Mutations in a minibinder against a morphogenetic protein

The target was a morphogenetic protein, or possibly one domain of it. Its binding site combined a hydrophobic patch, rich in tryptophan and leucine, with a more polar surface formed by short helices, strands and loops.

Target sequence: MSQVKERPILFSAPMVRAILSGQKTVTRRVLKVQPHIDASGNFCVGGANYGQDIYGKPVTNHFVSSDCPYGQPGDRLWVREAWQADAQVNEVAPRELSHGEPIRYPADGASRRTGCSMITPGKTRPSIHMPRWASRILLEITAVRVERLQEISRSDIRAEGLECPPELASDDVSPNYRDWYPAAWWELWESINGADSWNSNPWVWVVEFKRVKT

Starting binder, a helical protein of 92 residues: MSEKEKELLRIFKEHAEELVLFLDDPWVRGVVNKNTEEGKEARKHLANFLWEFNVSAHRLYKYLEEHNPEMIPKVDEIFEKVKLKLKEVMSQ

Computed backbone of the complex, before any changes:
């Protein structure tokens, strides 16, 4: 019997605002170890062969159920975002902060109400150090899958109801991932993560979620 | 400038700032290049922030190419500053 798990997930300010408005209900994250389809049509990750179904389609569901680092449907994600405590405690480490500390969230300027008022917003603290007690957003995973980046971009456009003339619906296959504007970052990215990590239309986790009411 | 351009630029700048904030963190700088569980964790988060930054850059540049190409050199300046920061941290 598995228990519902809660894991942290980091979001930048624009993504936090999109979640709070209700518009962002899915996130895409590139797989660390890239899957491939072998010569026979089987879905493979690392040394593991997950096979294909009776129609010859790669079978991904066993990999998804066993290996998704974000969790499974029903699991929860608590959001870590950039945060501020009062300037008076700028030098106090997160673990040393009182749980009654007033917190401001730069993403939308909201504050955690604690009975104490923030006198002056302090330095912006990075999301990676946000403690669980300061997190204000809890998400429940509703679906998880793996897809190729290119397939997901087209599906997201249609699934979200975005209307684009057919001849202008090319941002799903946009060359900007390989163009000079992002290309310097692709080159540095690939030096960190391996050759062709962006140019090969990588596999991504697609994690769908909803906010949990508190 | 149009409201669409302003919004795309704001999002791009915010992703850039988030990435710099992460890269300037002493814990991140101490572990990101190490073959340890903490290093693997830090690189996972870096990859995610870098992905979101690149997506925001893609949308902004695509818009600017069509509607305001004169702005591209200014956006390039921001992009180069982030690139230099990343190189500095990953080469230490």
């Amino acid at each position: 019997m598995s228990q519902v798990k809660e894991r942290p997930i980091l979001f930048s300010a624009p993504m936090v605002r999109a979640i709070l408005s209700g518009q962002k209900t899915v996130t895409r994250r590139v797989l660390k170890v890239q899957p491939h389809i072998d010569a026979s049509g089987n879905f493979c990750v690392g040394g593991a062969n997950y096979g294909q179904d009776i129609y010859g389609k790669p079978v991904t569901n066993h990999f998804v159920s066993s290996d998704c680092p974000y969790g499974q449907p029903g699991d929860r994600l608590w959001v870590r975002e950039a945060w501020q405590a009062d300037a008076q405690v700028n030098e106090v480490a997160p673990r040393e902060l009182s749980h009654g500390e007033p917190i401001r969230y730069p993403a939308d300027g909201a504050s955690r109400r604690t009975g104490c008022s923030m006198i002056t917003p302090g330095k912006t603290r990075p999301s990676i150090h946000m403690p669980r007690w300061a997190s204000r957003i809890l998400l429940e995973i509703t679906a998880v899958r793996v897809e190729r980046l290119q397939e997901i971009s087209r599906s997201d456009i249609r699934a979200e109801g975005l209307e684009c003339p057919p001849e202008l619906a090319s941002d799903d296959v946009s060359p900007n991932y390989r163009d000079w504007y992002p290309a310097a970052w692709w080159e540095l990215w690939e030096s960190i993560n391996g050759a062709d990590s962006w140019n090969s239309n990588p596999w991504v986790w697609v994690v769908e979620f909803k906010r949990v009411k508190t | 400038m149009s409201e669409k351009e302003k919004e795309l630029l704001r999002i791009f700048k915010e992703h850039a700032e988030e990435l710099v904030l992460f890269l300037d963190d002493p814990w991140v700088r101490g572990v990101v290049n190490k073959n340890t569980e903490e290093g693997k964790e830090a690189r996972k988060h870096l990859a995610n922030f870098l992905w979101e930054f690149n997506v925001s850059a893609h949308r902004l540049y695509k818009y600017l190419e069509e509607h305001n190409p004169e702005m591209i050199p200014k956006v390039d300046e921001i992009f180069e500053k982030v690139k230099l920061k990343l190189k500095e941290v990953m080469s230490q």

All structures and binding effects described here were computed, and none was measured. In the starting model, the binder's first helix and the following loop lay along target S12, P14, R17, P126 and H129, while its third and fourth helices covered target W185, L188, W189 and I192. Each round mutated the running best binder, initially the starting design.

Round 1 tried D25Q/L46F. Binder D25, in the loop after helix 1, hydrogen-bonded to target H129, while L46 in helix 3 had no consistent partner. The predicted call was far worse, and the pair was dropped. The variant could not be placed reliably on the target. Disturbing the H129 bond was a plausible cause, but the two mutations were not tested separately.

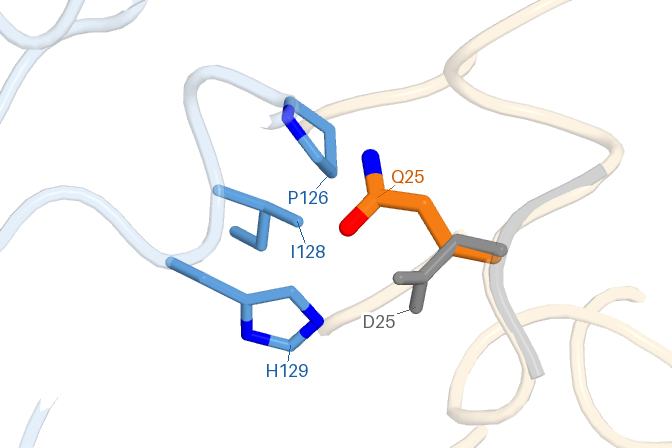
D25Q overlaid on the earlier pose, with the old side chain in gray, the new one in orange and target P126, I128 and H129 in blue. Throughout, dashed lines are the polar contacts of just the one model drawn; the text goes by what most predictions agree on, which may be fewer bonds.

Round 2 tried H58N, at a helix 3 histidine with no steady hold on the target. When it was introduced, the modelled complex was tighter, and this became the running best. N58 hydrogen-bonded to the backbone of target D179 and rested against that residue and target W180. The smaller amide probably met the backbone at a geometry the ring could not.

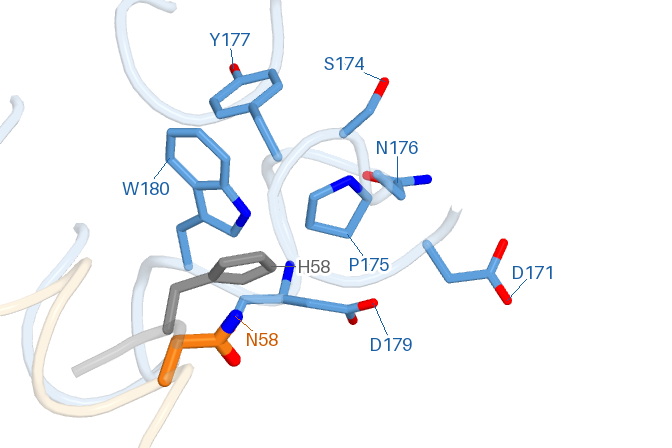
H58N with target D171, S174, P175, N176, Y177, D179 and W180.

Round 3 tried R59L in helix 3, where the arginine lay against target E163 and hydrogen-bonded to its backbone. Predicted affinity showed no real departure from the running best, so R59 stayed. Leucine only grazed target L162, E163 and L168. Elsewhere, binder N58 and L86 picked up target Y181 and I192, respectively, while binder K83 lost target W185, so gains and losses may have cancelled.

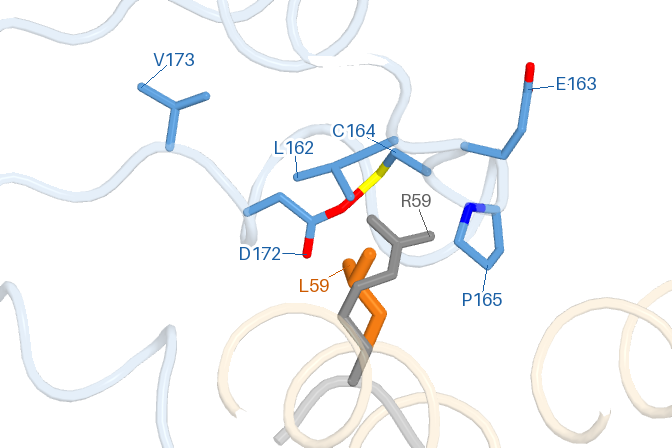
R59L with target L162, E163, C164, P165, D172 and V173.

Round 4 tried E7R, at a helix 1 glutamate close to the like-charged target E163. With this variant, binding was expected to decrease sharply, and E7 was retained. R7 did form a salt bridge with target E163, so the contacts did not explain the loss. An attractive charge pair was no guarantee of a better design.

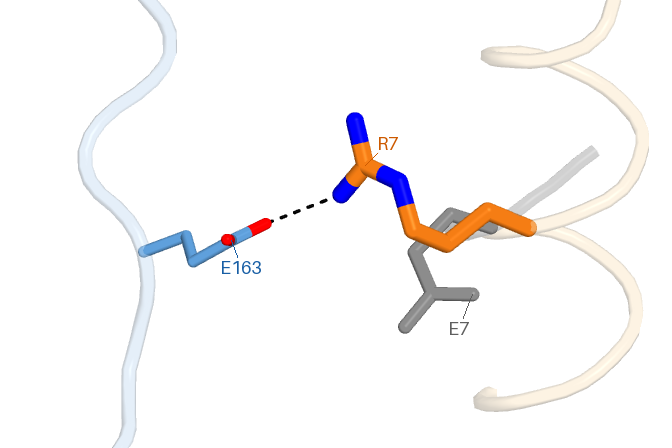
E7R with target E163.

Round 5 tried L21K, at a helix 1 leucine resting on target P126. Relative to the running best, it greatly weakened the predicted association and was discarded. No dependable binding pose emerged. A proline ring offers a nonpolar surface, which probably suited leucine better than a flexible, charged lysine.

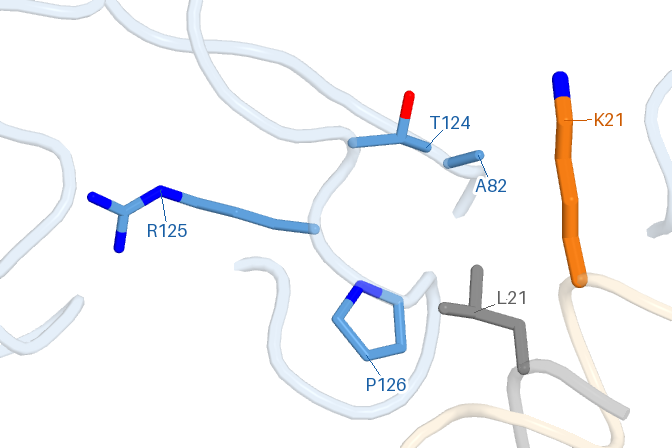
L21K with target A82, T124, R125 and P126.

Round 6 tried E14F in helix 1, where the glutamate touched target P14 and formed a salt bridge with target R17. The mutation made the design a much poorer predicted binder, and it was set aside. Its position on the target was uncertain. Phenylalanine might cover a proline, but it could not replace the charge pair, which was the likely loss.

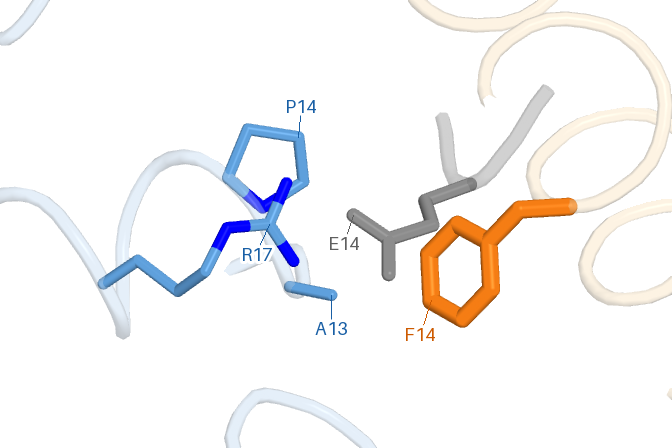
E14F with target A13, P14 and R17.

Round 7 tried E18L, one turn further along helix 1, where the glutamate lay against target S12. The computed call was far worse, so E18 stayed. The model gave no trustworthy arrangement of the complex. The surroundings of the serine may have needed a polar partner.

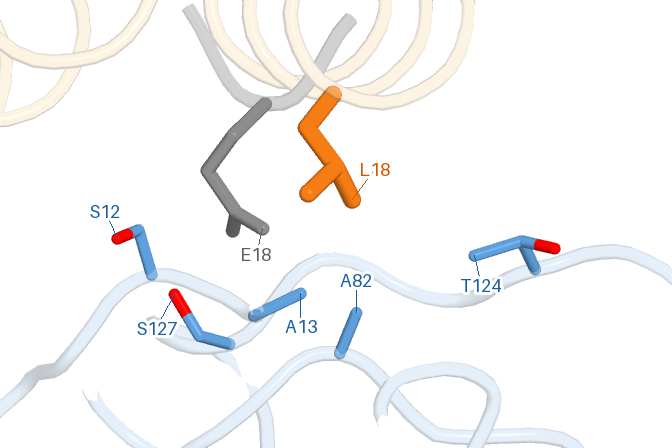
E18L with target S12, A13, A82, T124 and S127.

Round 8 tried E18M/L50W, changing the same neighbor of target S12 along with a helix 3 leucine that touched target W185 and W189 in the starting model. When the pair was introduced, the predicted complex was much weaker, and neither mutation was kept. There was no reliable pose to inspect. Lost polarity at binder position 18, crowding at position 50, or both could have been responsible.

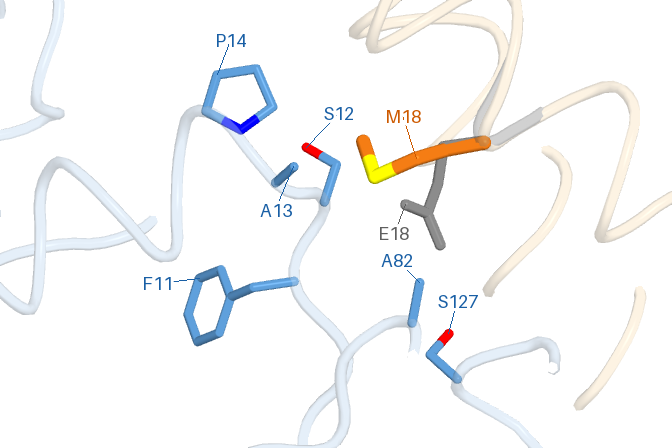
E18M overlaid on the earlier pose, with target F11, S12, A13, P14, A82 and S127.

Round 9 tried H15Q/D25L. Binder H15, in helix 1, hydrogen-bonded to target S12 and leaned on target P14, while binder D25 held its bond to target H129. Predicted affinity declined steeply from the running best, which stood. The variant found no convincing placement. Leucine could not make the H129 hydrogen bond, although H15Q may also have contributed.

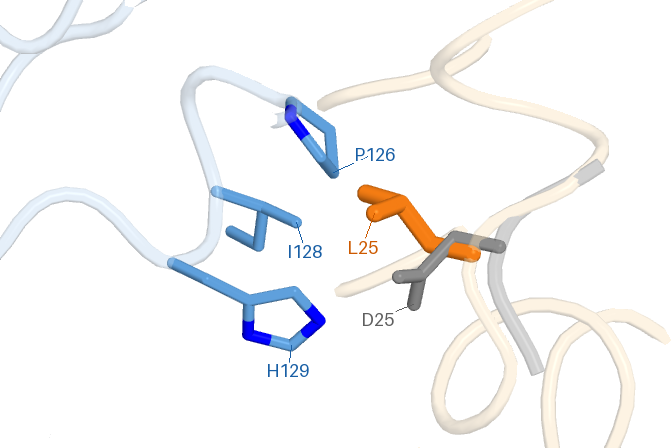
D25L overlaid on the earlier pose, with target P126, I128 and H129.

Round 10 tried E18I, again beside target S12. Binding was expected to fall far below the running best, and the mutation was dropped. The pose was again unresolved. Every variant with a nonpolar residue here had fared badly, suggesting that the glutamate's charge or polarity mattered more than its modest contact implied.

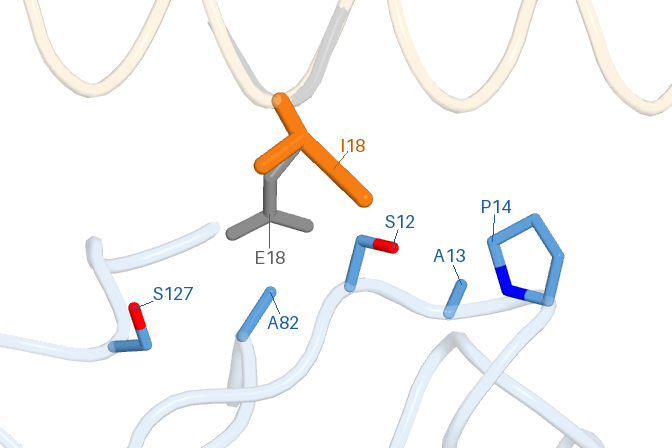
E18I overlaid on the earlier pose, with target S12, A13, P14, A82 and S127.

Round 11 tried K44E/E52D, both in helix 3. Binder K44 only brushed target Y70, and binder E52 hydrogen-bonded to target S12. The pair strengthened the modelled association and joined H58N in the running best. E44 formed a salt bridge with target K32, the shorter D52 made only glancing contact with target S12 and M15, and binder H15 gained contact with that methionine. The new charge pair was a plausible source of the gain, but neither mutation was tested alone.

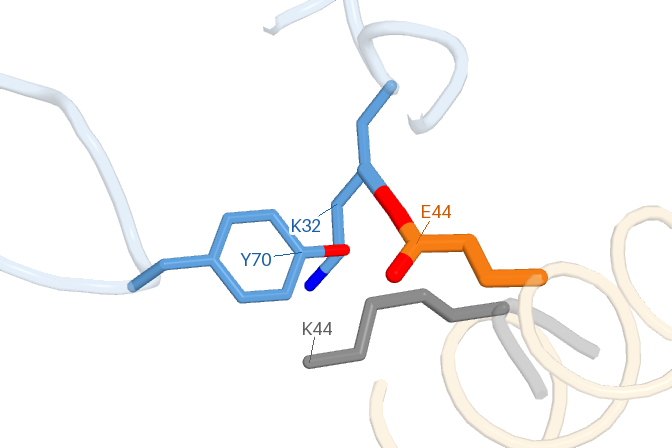
K44E with target K32 and Y70.

Round 12 tried N54L, at a helix 3 asparagine touching target P182. Relative to the running best, it made the design a better predicted binder and was carried forward. L54 settled against target Y181 and W185, while binder L50 and L86 gained contact with target W189 and I192, respectively. Leucine probably suited these aromatic rings better than a polar amide, and may have helped seat the neighboring side chains.

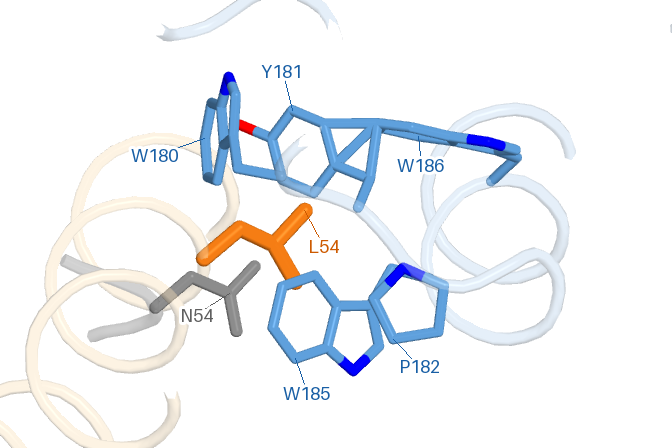
N54L with target W180, Y181, P182, W185 and W186.

Round 13 tried D25G/L86I. Binder D25 touched target P126 and hydrogen-bonded to target H129, and L86 in helix 4 lay on target L188 and I192. The predicted call was far worse, and both were discarded. The complex could not be modelled with confidence. Glycine would remove the bond and could loosen the loop, though the branching of isoleucine might also have disturbed helix 4.

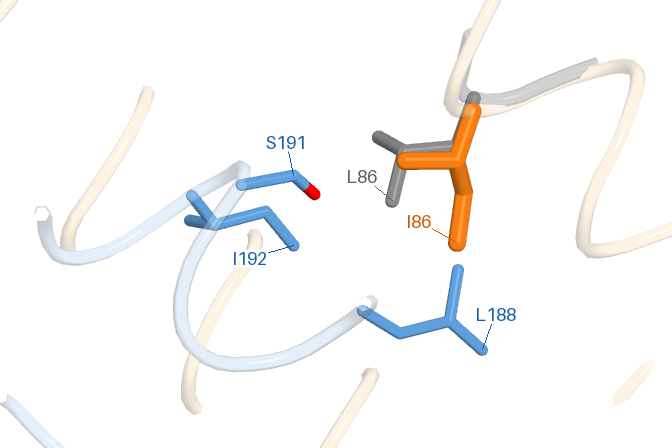
L86I with target L188, S191 and I192.

Round 14 tried L50I in helix 3, where the leucine now touched target L188, W189 and I192. With isoleucine introduced, the modelled complex was about as tight, so L50 stayed. I50 kept target W189 and I192 but not L188. A hydrophobic side chain of the same size apparently sufficed.

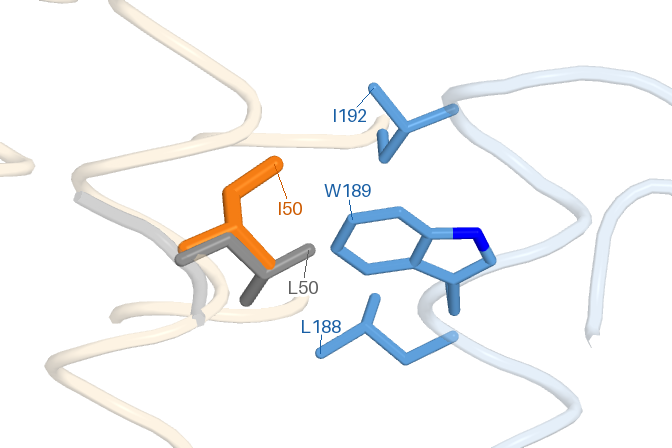
L50I with target L188, W189 and I192.

Round 15 tried H15F/L46F. Binder H15 hydrogen-bonded to target S12 and touched target P14 and M15, while binder L46 now reached target I192. Computed affinity showed no clear departure from the running best, and the pair was not adopted. F15 kept the same neighbors without the hydrogen bond, and F46 had no stable contact. Binder E18 gained a hydrogen bond to the backbone of target A13, while binder F22 lost target I128 and binder W51 lost target V30 and W189. These shifts may have balanced. That L46F was tolerated here pointed tentatively to D25Q as the trouble in round 1.

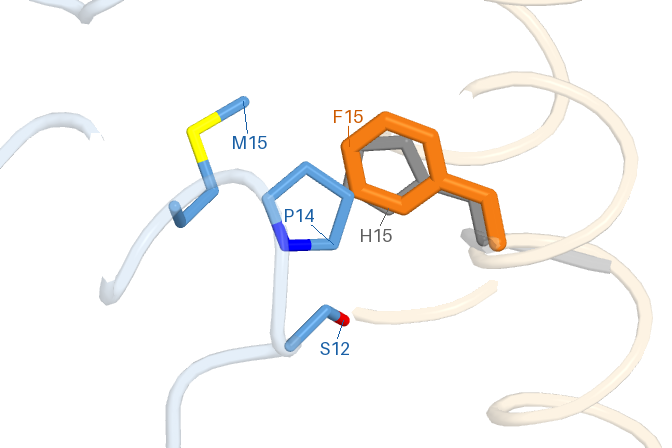
H15F with target S12, P14 and M15.

Round 16 tried L86F, at the helix 4 leucine on target L188 and I192. Binding was expected to stay roughly level with the running best, and L86 was retained. F86 covered the same residues, while binder K83 lost target L188. The patch seemed to accept a larger hydrophobic group without rewarding it.

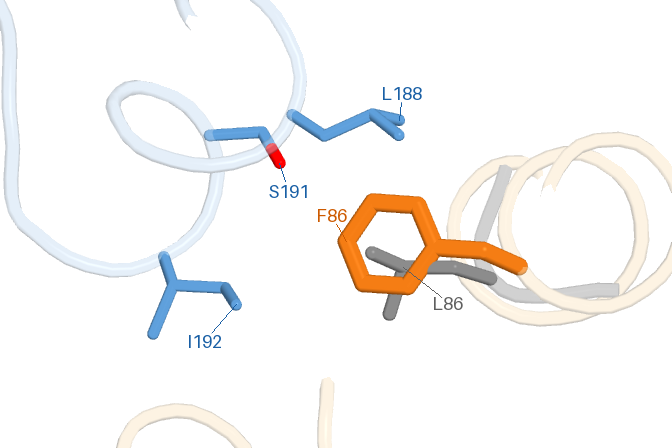
L86F with target L188, S191 and I192.

Round 17 tried W51K, at a helix 3 tryptophan nestled among target V30, L149, W189 and W198. It did not appreciably alter the predicted association, and W51 stayed. K51 lay against target W180 and Y181 instead, binder K62 gained a salt bridge with target D179, and binder N58 lost target W180. The new contacts may have offset the loss of the large ring.

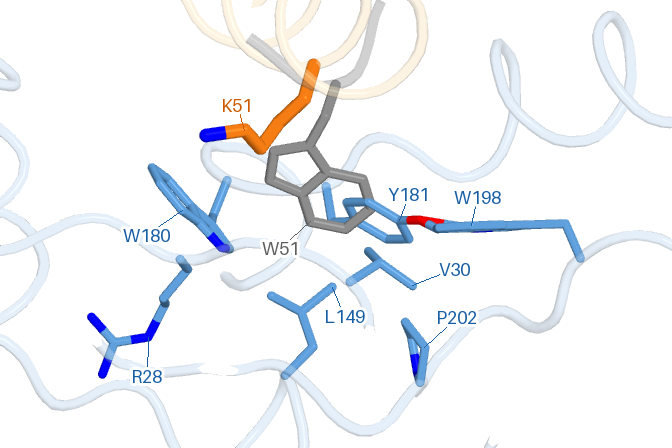
W51K with target R28, V30, L149, W180, Y181, W198 and P202.

The best design overall was the round 12 variant, carrying K44E/E52D/N54L/H58N, all in helix 3. It was predicted to bind far better than the start, with a confidently modelled interface.

Final sequence: MSEKEKELLRIFKEHAEELVLFLDDPWVRGVVNKNTEEGKEAREHLANFLWDFLVSANRLYKYLEEHNPEMIPKVDEIFEKVKLKLKEVMSQ

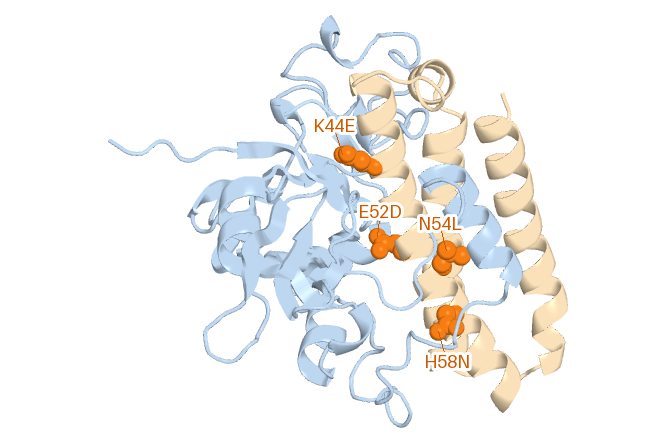
The whole final complex, with the target in pale blue, the binder in pale orange and the side chains that differ from the start as orange spheres.

Taken together, the predictions favored a hydrophobic face on binder helices 3 and 4, with leucine at position 54 against target Y181 and W185, and nonpolar side chains at 50 and 86 over target L188, W189 and I192. Isoleucine at 50, phenylalanine at 86 and even lysine at 51 were tolerated without gain. Around that face they favored matched polar groups: asparagine at 58 for the backbone of target D179, and glutamate at 44 facing target K32, tested only alongside aspartate at 52.

On helix 1 and its loop, the predictions favored keeping binder E14 against target R17, binder E18 beside target S12 and binder L21 on target P126. Binder D25 at target H129 probably belonged with them, though it was only changed in pairs. The substitutions to avoid were nonpolar residues at binder positions 14 and 18 and positive charges at 7 and 21.